# An antibody Fv against the short-chain dehydrogenase TIC 32

The starting design is an antibody Fv whose light-chain loops rest on a helix and neighbouring strands of a rosid protein, the chloroplastic-like short-chain dehydrogenase TIC 32. The target sequence may cover just one domain.

Target: EVTQGIDGTGFTAIVTGASSGIGAETTRVLALRGVHVIMAVRNVDAGRSVKEAILKELPSAKIDVMELDLSSMASVRKFVLDYQSSALPLNLLM

Starting design: VH: QVQLPESGPRLVKPSETLSLTCSVSGESIASSKAPWTWIRQHPGKGLEWIGNIQSDGTTGYSPSLKTRLTISIDTSKNQFYLRLNSATAADTAVYYCARPVSLRTDDDGVTRRWAVWGQGTTVTVSS VL: DIVMTQSPLSLPVTPGEPASISCRSSQSDPLLALLTILDWYLQKPGQSPQLLIYLEDVRASGVPDRFSGSGSGTYFTLKISRVEAEDVGVYYCMQDLFGMYTFGQGTKVEIK

Binder residues are marked HC (heavy chain) or LC (light chain), and numbering runs sequentially along each chain. CDR-L1 lays aliphatic side chains on a hydrophobic target patch that includes Leu70, Val76, Val80 and Leu93. CDR-L2 meets the target at Arg77 and Leu81, and CDR-L3 meets it at Ile14, Tyr83, Gln84 and Leu90. All structures and binding outcomes here come from computation, not measurement.

## CDR-L3 and the helix around target Val80

LC Asp96 forms a hydrogen bond with target Gln84. What does the replacement D96L do?

The modelled interaction gets much weaker than in the starting design, and the candidate has no reliable placement. Leucine cannot make the hydrogen bond, which suggests that this polar contact helps position the loop.

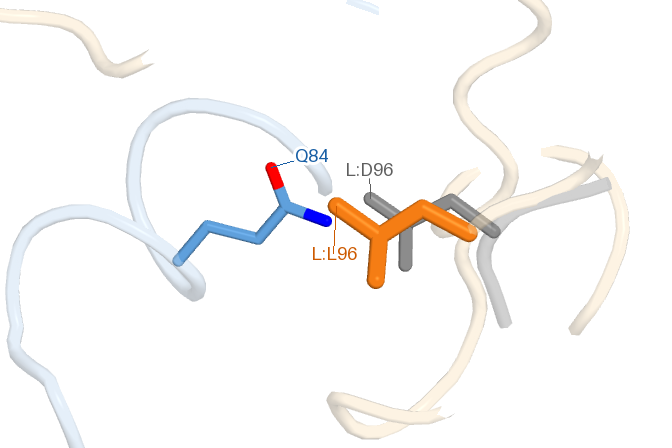
LC D96L overlaid on the earlier pose near target Gln84, with the old side chain gray, the new one orange and target residues blue. The close-ups each come from a single predicted structure, whose polar contacts are dashed; the text counts only contacts that most of the models share.

LC Phe98 lies against target Ile14, Tyr83 and Leu90. How does F98L fare?

Predicted binding is far weaker. No clear binding arrangement emerges. Leucine is still hydrophobic, but it probably lacks the reach and broad face of the ring.

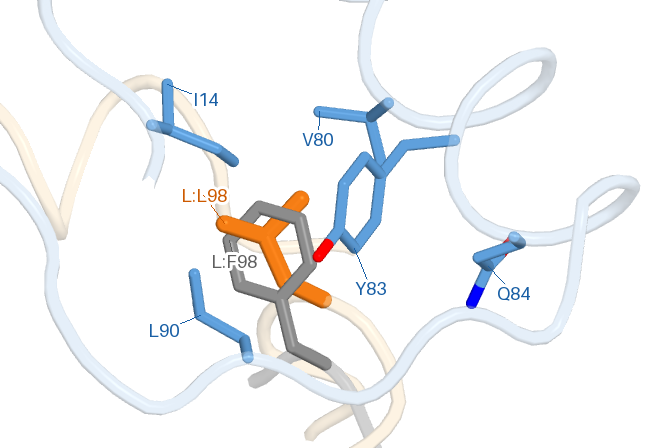
LC F98L among target Ile14, Val80, Tyr83, Gln84 and Leu90.

In CDR-L1, LC Ile37 touches target Val80. What follows from I37W?

This candidate has a much weaker modelled interaction and cannot be placed with confidence. The bulky indole may not fit the space beside the helix.

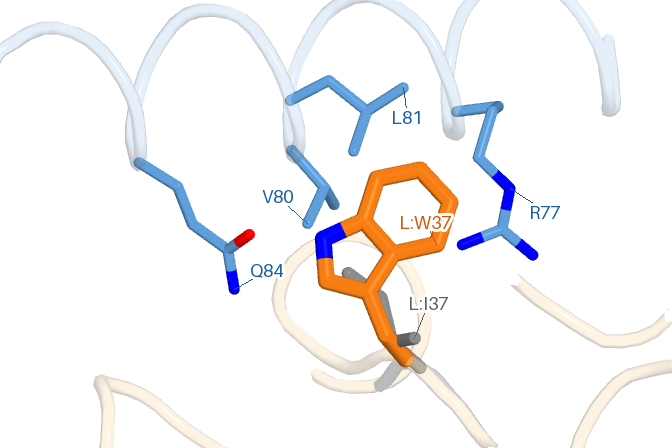
LC I37W overlaid on the earlier pose, with target Arg77, Val80, Leu81 and Gln84.

## CDR-H3 and CDR-L2 near target Leu81

HC Gly109, in CDR-H3, makes no consistent contact with the target. What happens with G109E?

The modelled interaction gets stronger, and this candidate becomes the current lead. The glutamate rests against target Lys78 and Leu81. Its methylene groups probably supply surface that glycine lacked, and the nearby lysine may suit its charge, although no salt bridge is seen.

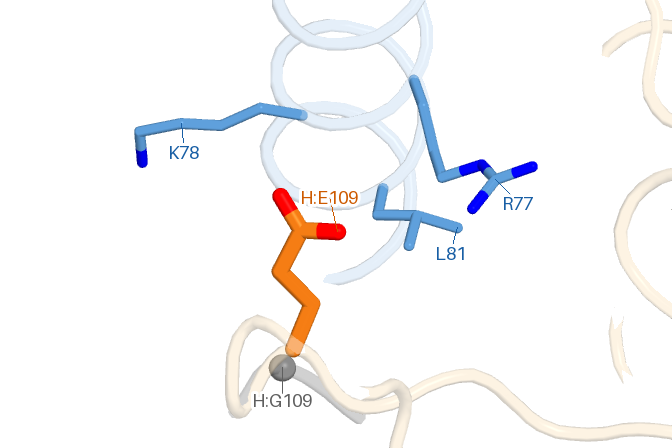
HC G109E beside target Arg77, Lys78 and Leu81.

LC Leu55, in CDR-L2, contacts target Arg77 and Leu81 and has a backbone hydrogen bond to that arginine. How does L55Y compare with the current lead?

It makes the computed interaction much weaker. The binder's position becomes uncertain, perhaps because the larger ring pushes the loop away from the helix.

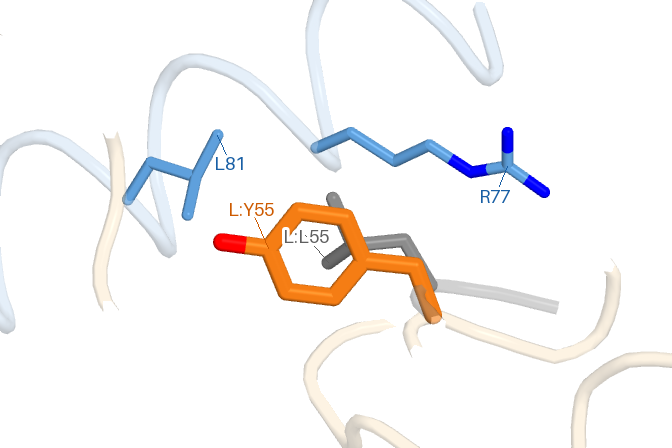
LC L55Y beside target Arg77 and Leu81.

## CDR-L1 and the hydrophobic patch

LC Leu35 sits against target Val80 and Leu93. What is the effect of L35K?

Binding is predicted to be far weaker, with no dependable pose. The likely cost is burying a positive charge among nonpolar side chains that cannot compensate for it.

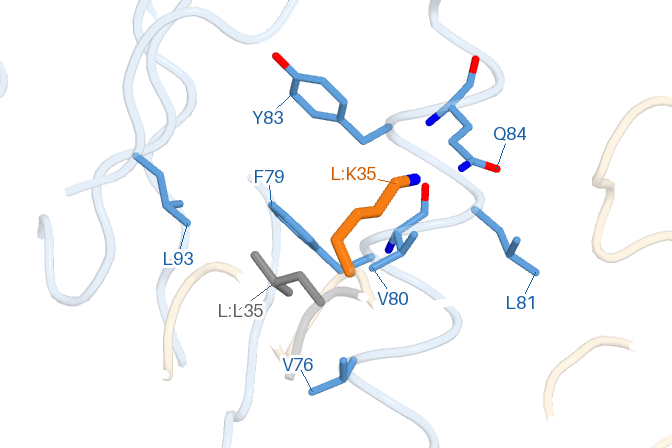
LC L35K overlaid on the earlier pose, with target residues including Val76, Phe79, Val80 and Leu93.

What if the same LC leucine, on target Val80 and Leu93, undergoes L35F?

A stronger modelled interaction results, so LC L35F joins HC G109E in the current lead. The ring keeps the old contacts and also reaches target Leu68, Val76 and Phe79. Filling the patch more fully appears to outweigh the loss of a salt bridge between LC Asp57 and target Arg77.

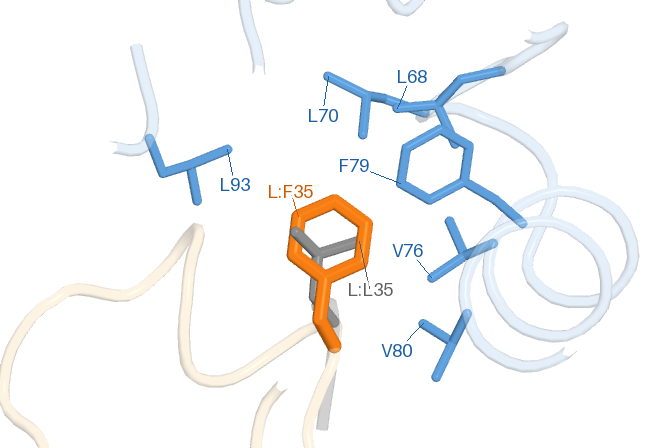
LC L35F among target Leu68, Leu70, Val76, Phe79, Val80 and Leu93.

LC Ile37 still rests on target Val80. How does I37Q turn out?

The modelled interaction becomes much weaker, and no trustworthy placement is found. A polar amide is probably a poor partner for valine, which has no side-chain hydrogen bonds to offer.

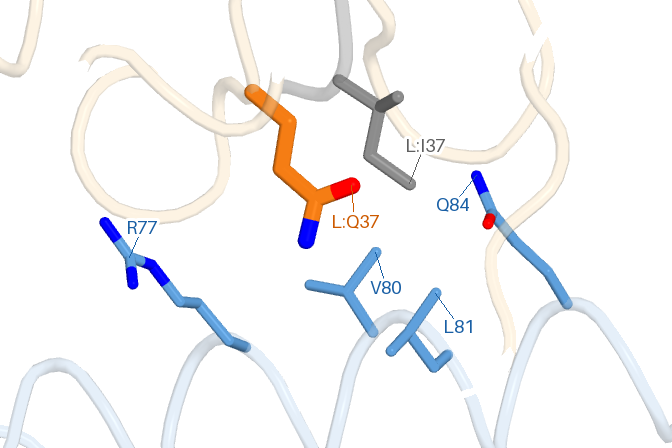
LC I37Q near target Arg77, Val80, Leu81 and Gln84.

LC Phe35 contacts target Leu68, Val76, Phe79, Val80 and Leu93. What does adding a hydroxyl through F35Y do?

It greatly weakens the predicted interaction. Tyrosine keeps these contacts except Leu68, while LC Leu31 comes away from target Leu70 and Leu93. The hydroxyl may be hard to bury here, shifting the ring and the loop with it.

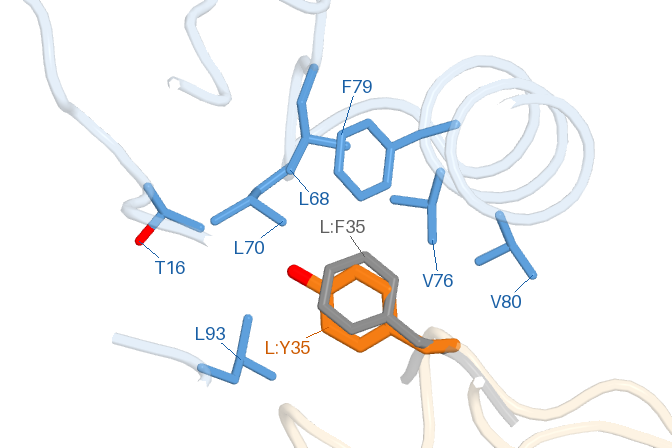
LC F35Y with target Thr16, Leu68, Leu70, Val76, Phe79, Val80 and Leu93.

And if the LC Phe35 ring on that same patch gives way to a methyl group, in F35A?

The computed interaction is much weaker. The binder adopts a different pose, with the alanine against target Leu30 and Met94. Removing the ring presumably leaves too little to hold the loop at its former site.

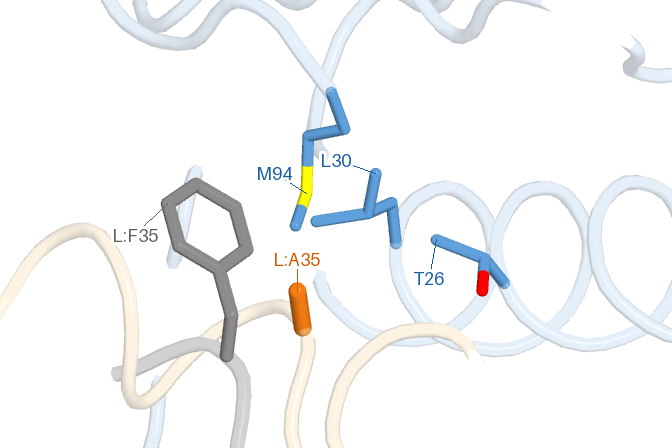
LC F35A near target Thr26, Leu30 and Met94, with the earlier binder overlaid on this candidate's pose.

LC Leu31 leans on target Leu70 and Leu93. What comes of L31H?

The modelled interaction stays about the same, and the current lead is retained. Histidine makes no lasting contact, so the leucine's packing may be dispensable. HC Glu109 also no longer sits near the like-charged target Asp82, which could offset some of the loss.

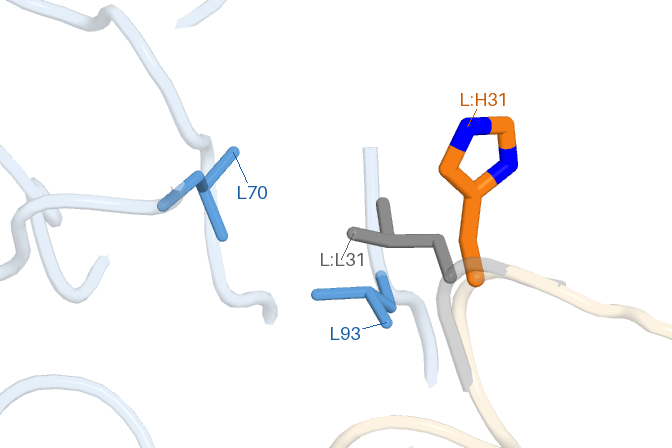
LC L31H beside target Leu70 and Leu93.

## Across the light-chain surface

Back in CDR-L3, LC Phe98 touches target Ile14, Tyr83 and Leu90. How does F98M compare?

Predicted binding gets weaker. Methionine contacts target Val80, Tyr83 and Leu90 but misses Ile14, and LC Phe35 loses target Val76. A flexible side chain seems to fill this site less well than a rigid ring.

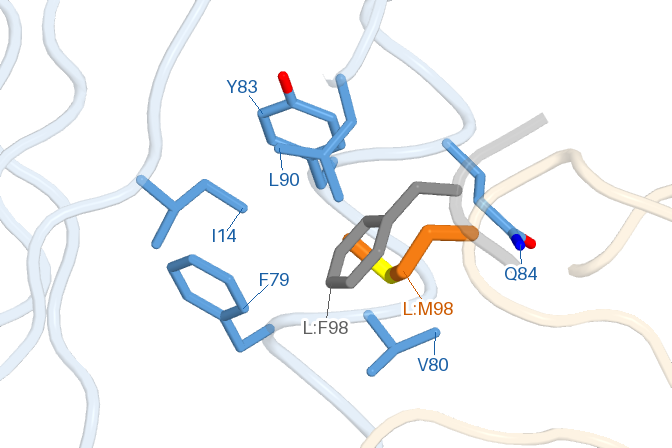
LC F98M among target Ile14, Phe79, Val80, Tyr83, Gln84 and Leu90.

In the current lead, LC Leu34 of CDR-L1 only grazes target Leu70 and Val76. What does L34F bring?

The modelled interaction gets far weaker. Yet the ring settles against target Leu70, Met73 and Val76, so the contacts do not explain the result.

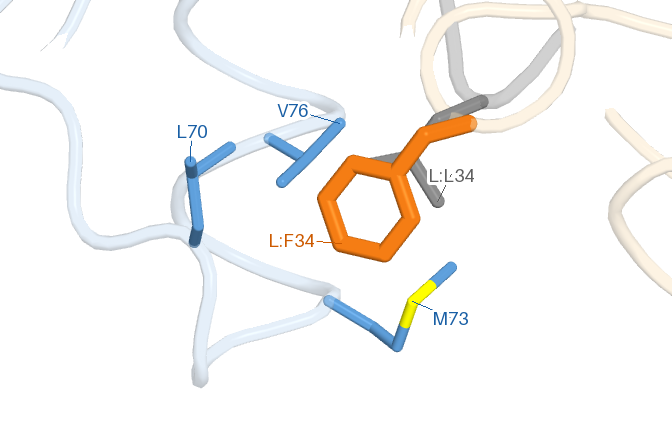
LC L34F beside target Leu70, Met73 and Val76.

LC Phe35 spans target Leu68, Val76, Phe79, Val80 and Leu93. What happens when F35H puts a different ring there?

The candidate's computed interaction is much weaker, and its pose is unresolved. Imidazole is smaller and more polar than a phenyl ring, and probably suits this oily patch poorly.

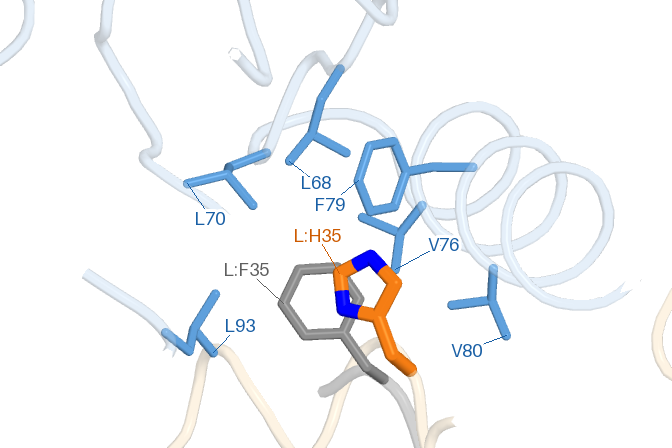
LC F35H overlaid on the earlier pose, with target Leu68, Leu70, Val76, Phe79, Val80 and Leu93.

LC Leu32, also in CDR-L1, contacts target Leu93. What is the result of L32A?

The modelled interaction strengthens, and the replacement is carried into the current lead. Alanine only brushes target Leu93, while LC Phe98 gains a contact with target Val80. Trimming the leucine may let other parts of the interface sit closer.

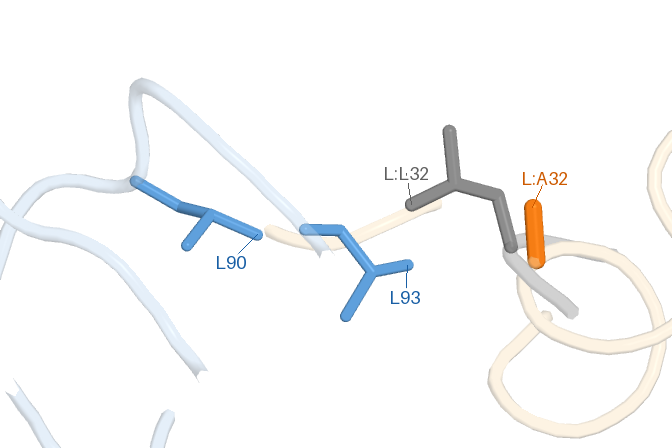
LC L32A near target Leu90 and Leu93.

With LC Ala32 in place, LC Ile37 continues to touch target Val80. How does I37Q fare in this setting?

Once more the predicted interaction is far weaker, with no convincing placement. The apparent need for a nonpolar partner for target Val80 survives the change nearby.

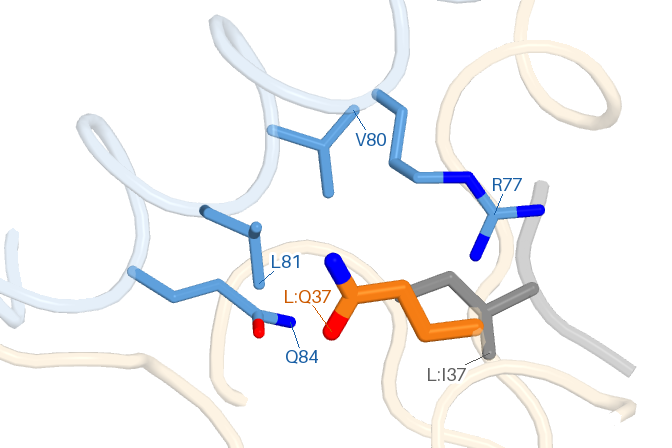
LC I37Q with target Arg77, Val80, Leu81 and Gln84.

LC Glu56, in CDR-L2, forms a salt bridge with target Arg77. What does E56Y do?

It leaves the modelled interaction much weaker. Tyrosine lies against the arginine, and LC Leu55 loses its packing there. A neutral ring seems unable to make up for the charge pair.

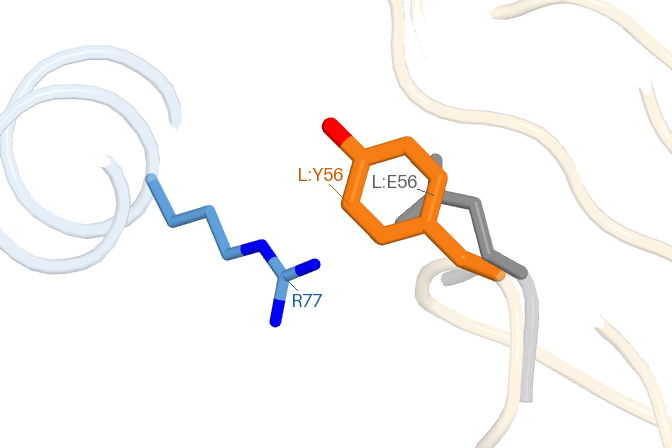
LC E56Y beside target Arg77.

LC Phe98 now contacts target Ile14, Val80, Tyr83 and Leu90. What does F98L do to the current lead?

Computed binding becomes much weaker. Leucine keeps target Val80, Tyr83 and Leu90 but, like methionine, misses Ile14. Reaching that strand residue may be part of the ring's value.

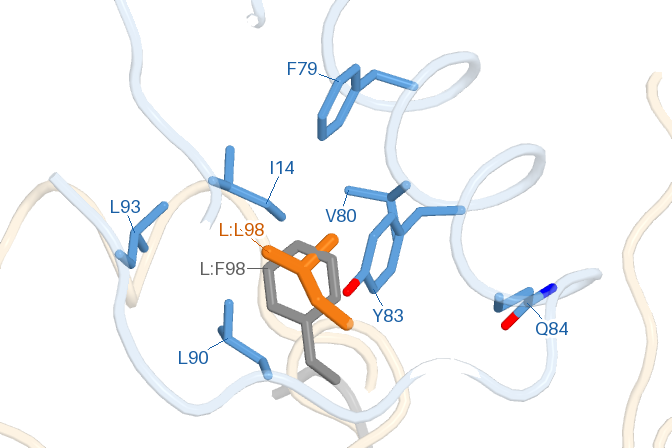
LC F98L among target residues including Ile14, Val80, Tyr83 and Leu90.

## The whole interface

The best design combines HC G109E with LC L32A/L35F. Its modelled interaction is much stronger than that of the starting design, and its interface is predicted with moderate confidence.

Final design: VH: QVQLPESGPRLVKPSETLSLTCSVSGESIASSKAPWTWIRQHPGKGLEWIGNIQSDGTTGYSPSLKTRLTISIDTSKNQFYLRLNSATAADTAVYYCARPVSLRTDDDEVTRRWAVWGQGTTVTVSS VL: DIVMTQSPLSLPVTPGEPASISCRSSQSDPLAALFTILDWYLQKPGQSPQLLIYLEDVRASGVPDRFSGSGSGTYFTLKISRVEAEDVGVYYCMQDLFGMYTFGQGTKVEIK

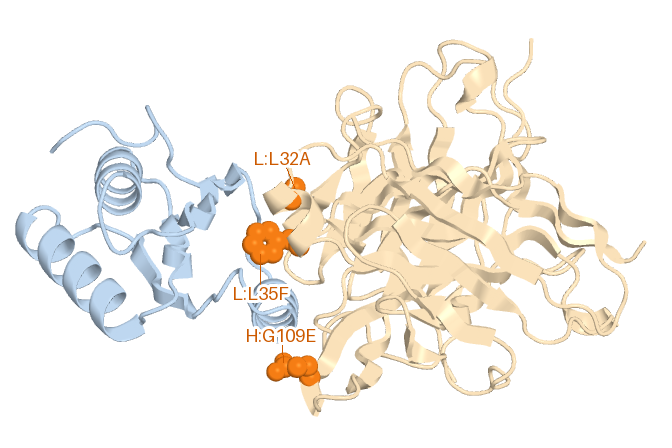
The final complex, with the target pale blue, the binder pale orange and side chains that differ from the start as orange spheres.

Against this target, the predictions favor phenylalanine at both LC 35, in the patch around target Val76, Phe79 and Leu93, and LC 98, reaching target Ile14, Tyr83 and Leu90. They also favor medium-sized aliphatic residues along the helix, with LC Ile37 on target Val80 and LC Leu55 on target Arg77. Acidic side chains supply the polar links, LC Glu56 to target Arg77 and LC Asp96 to target Gln84. Glutamate is preferred to glycine at HC 109, despite nearby target Asp82, and alanine to leucine at LC 32, while LC 31 tolerates histidine.

The same predictions argue against polar, charged or very small side chains at LC 35, leucine or methionine at LC 98, glutamine at LC 37, and giving up the acid at LC 56 or LC 96. Aromatic bulk is not generally rewarded: the rings tried at LC 34, 37, 55 and 56 all make the modelled interaction much weaker.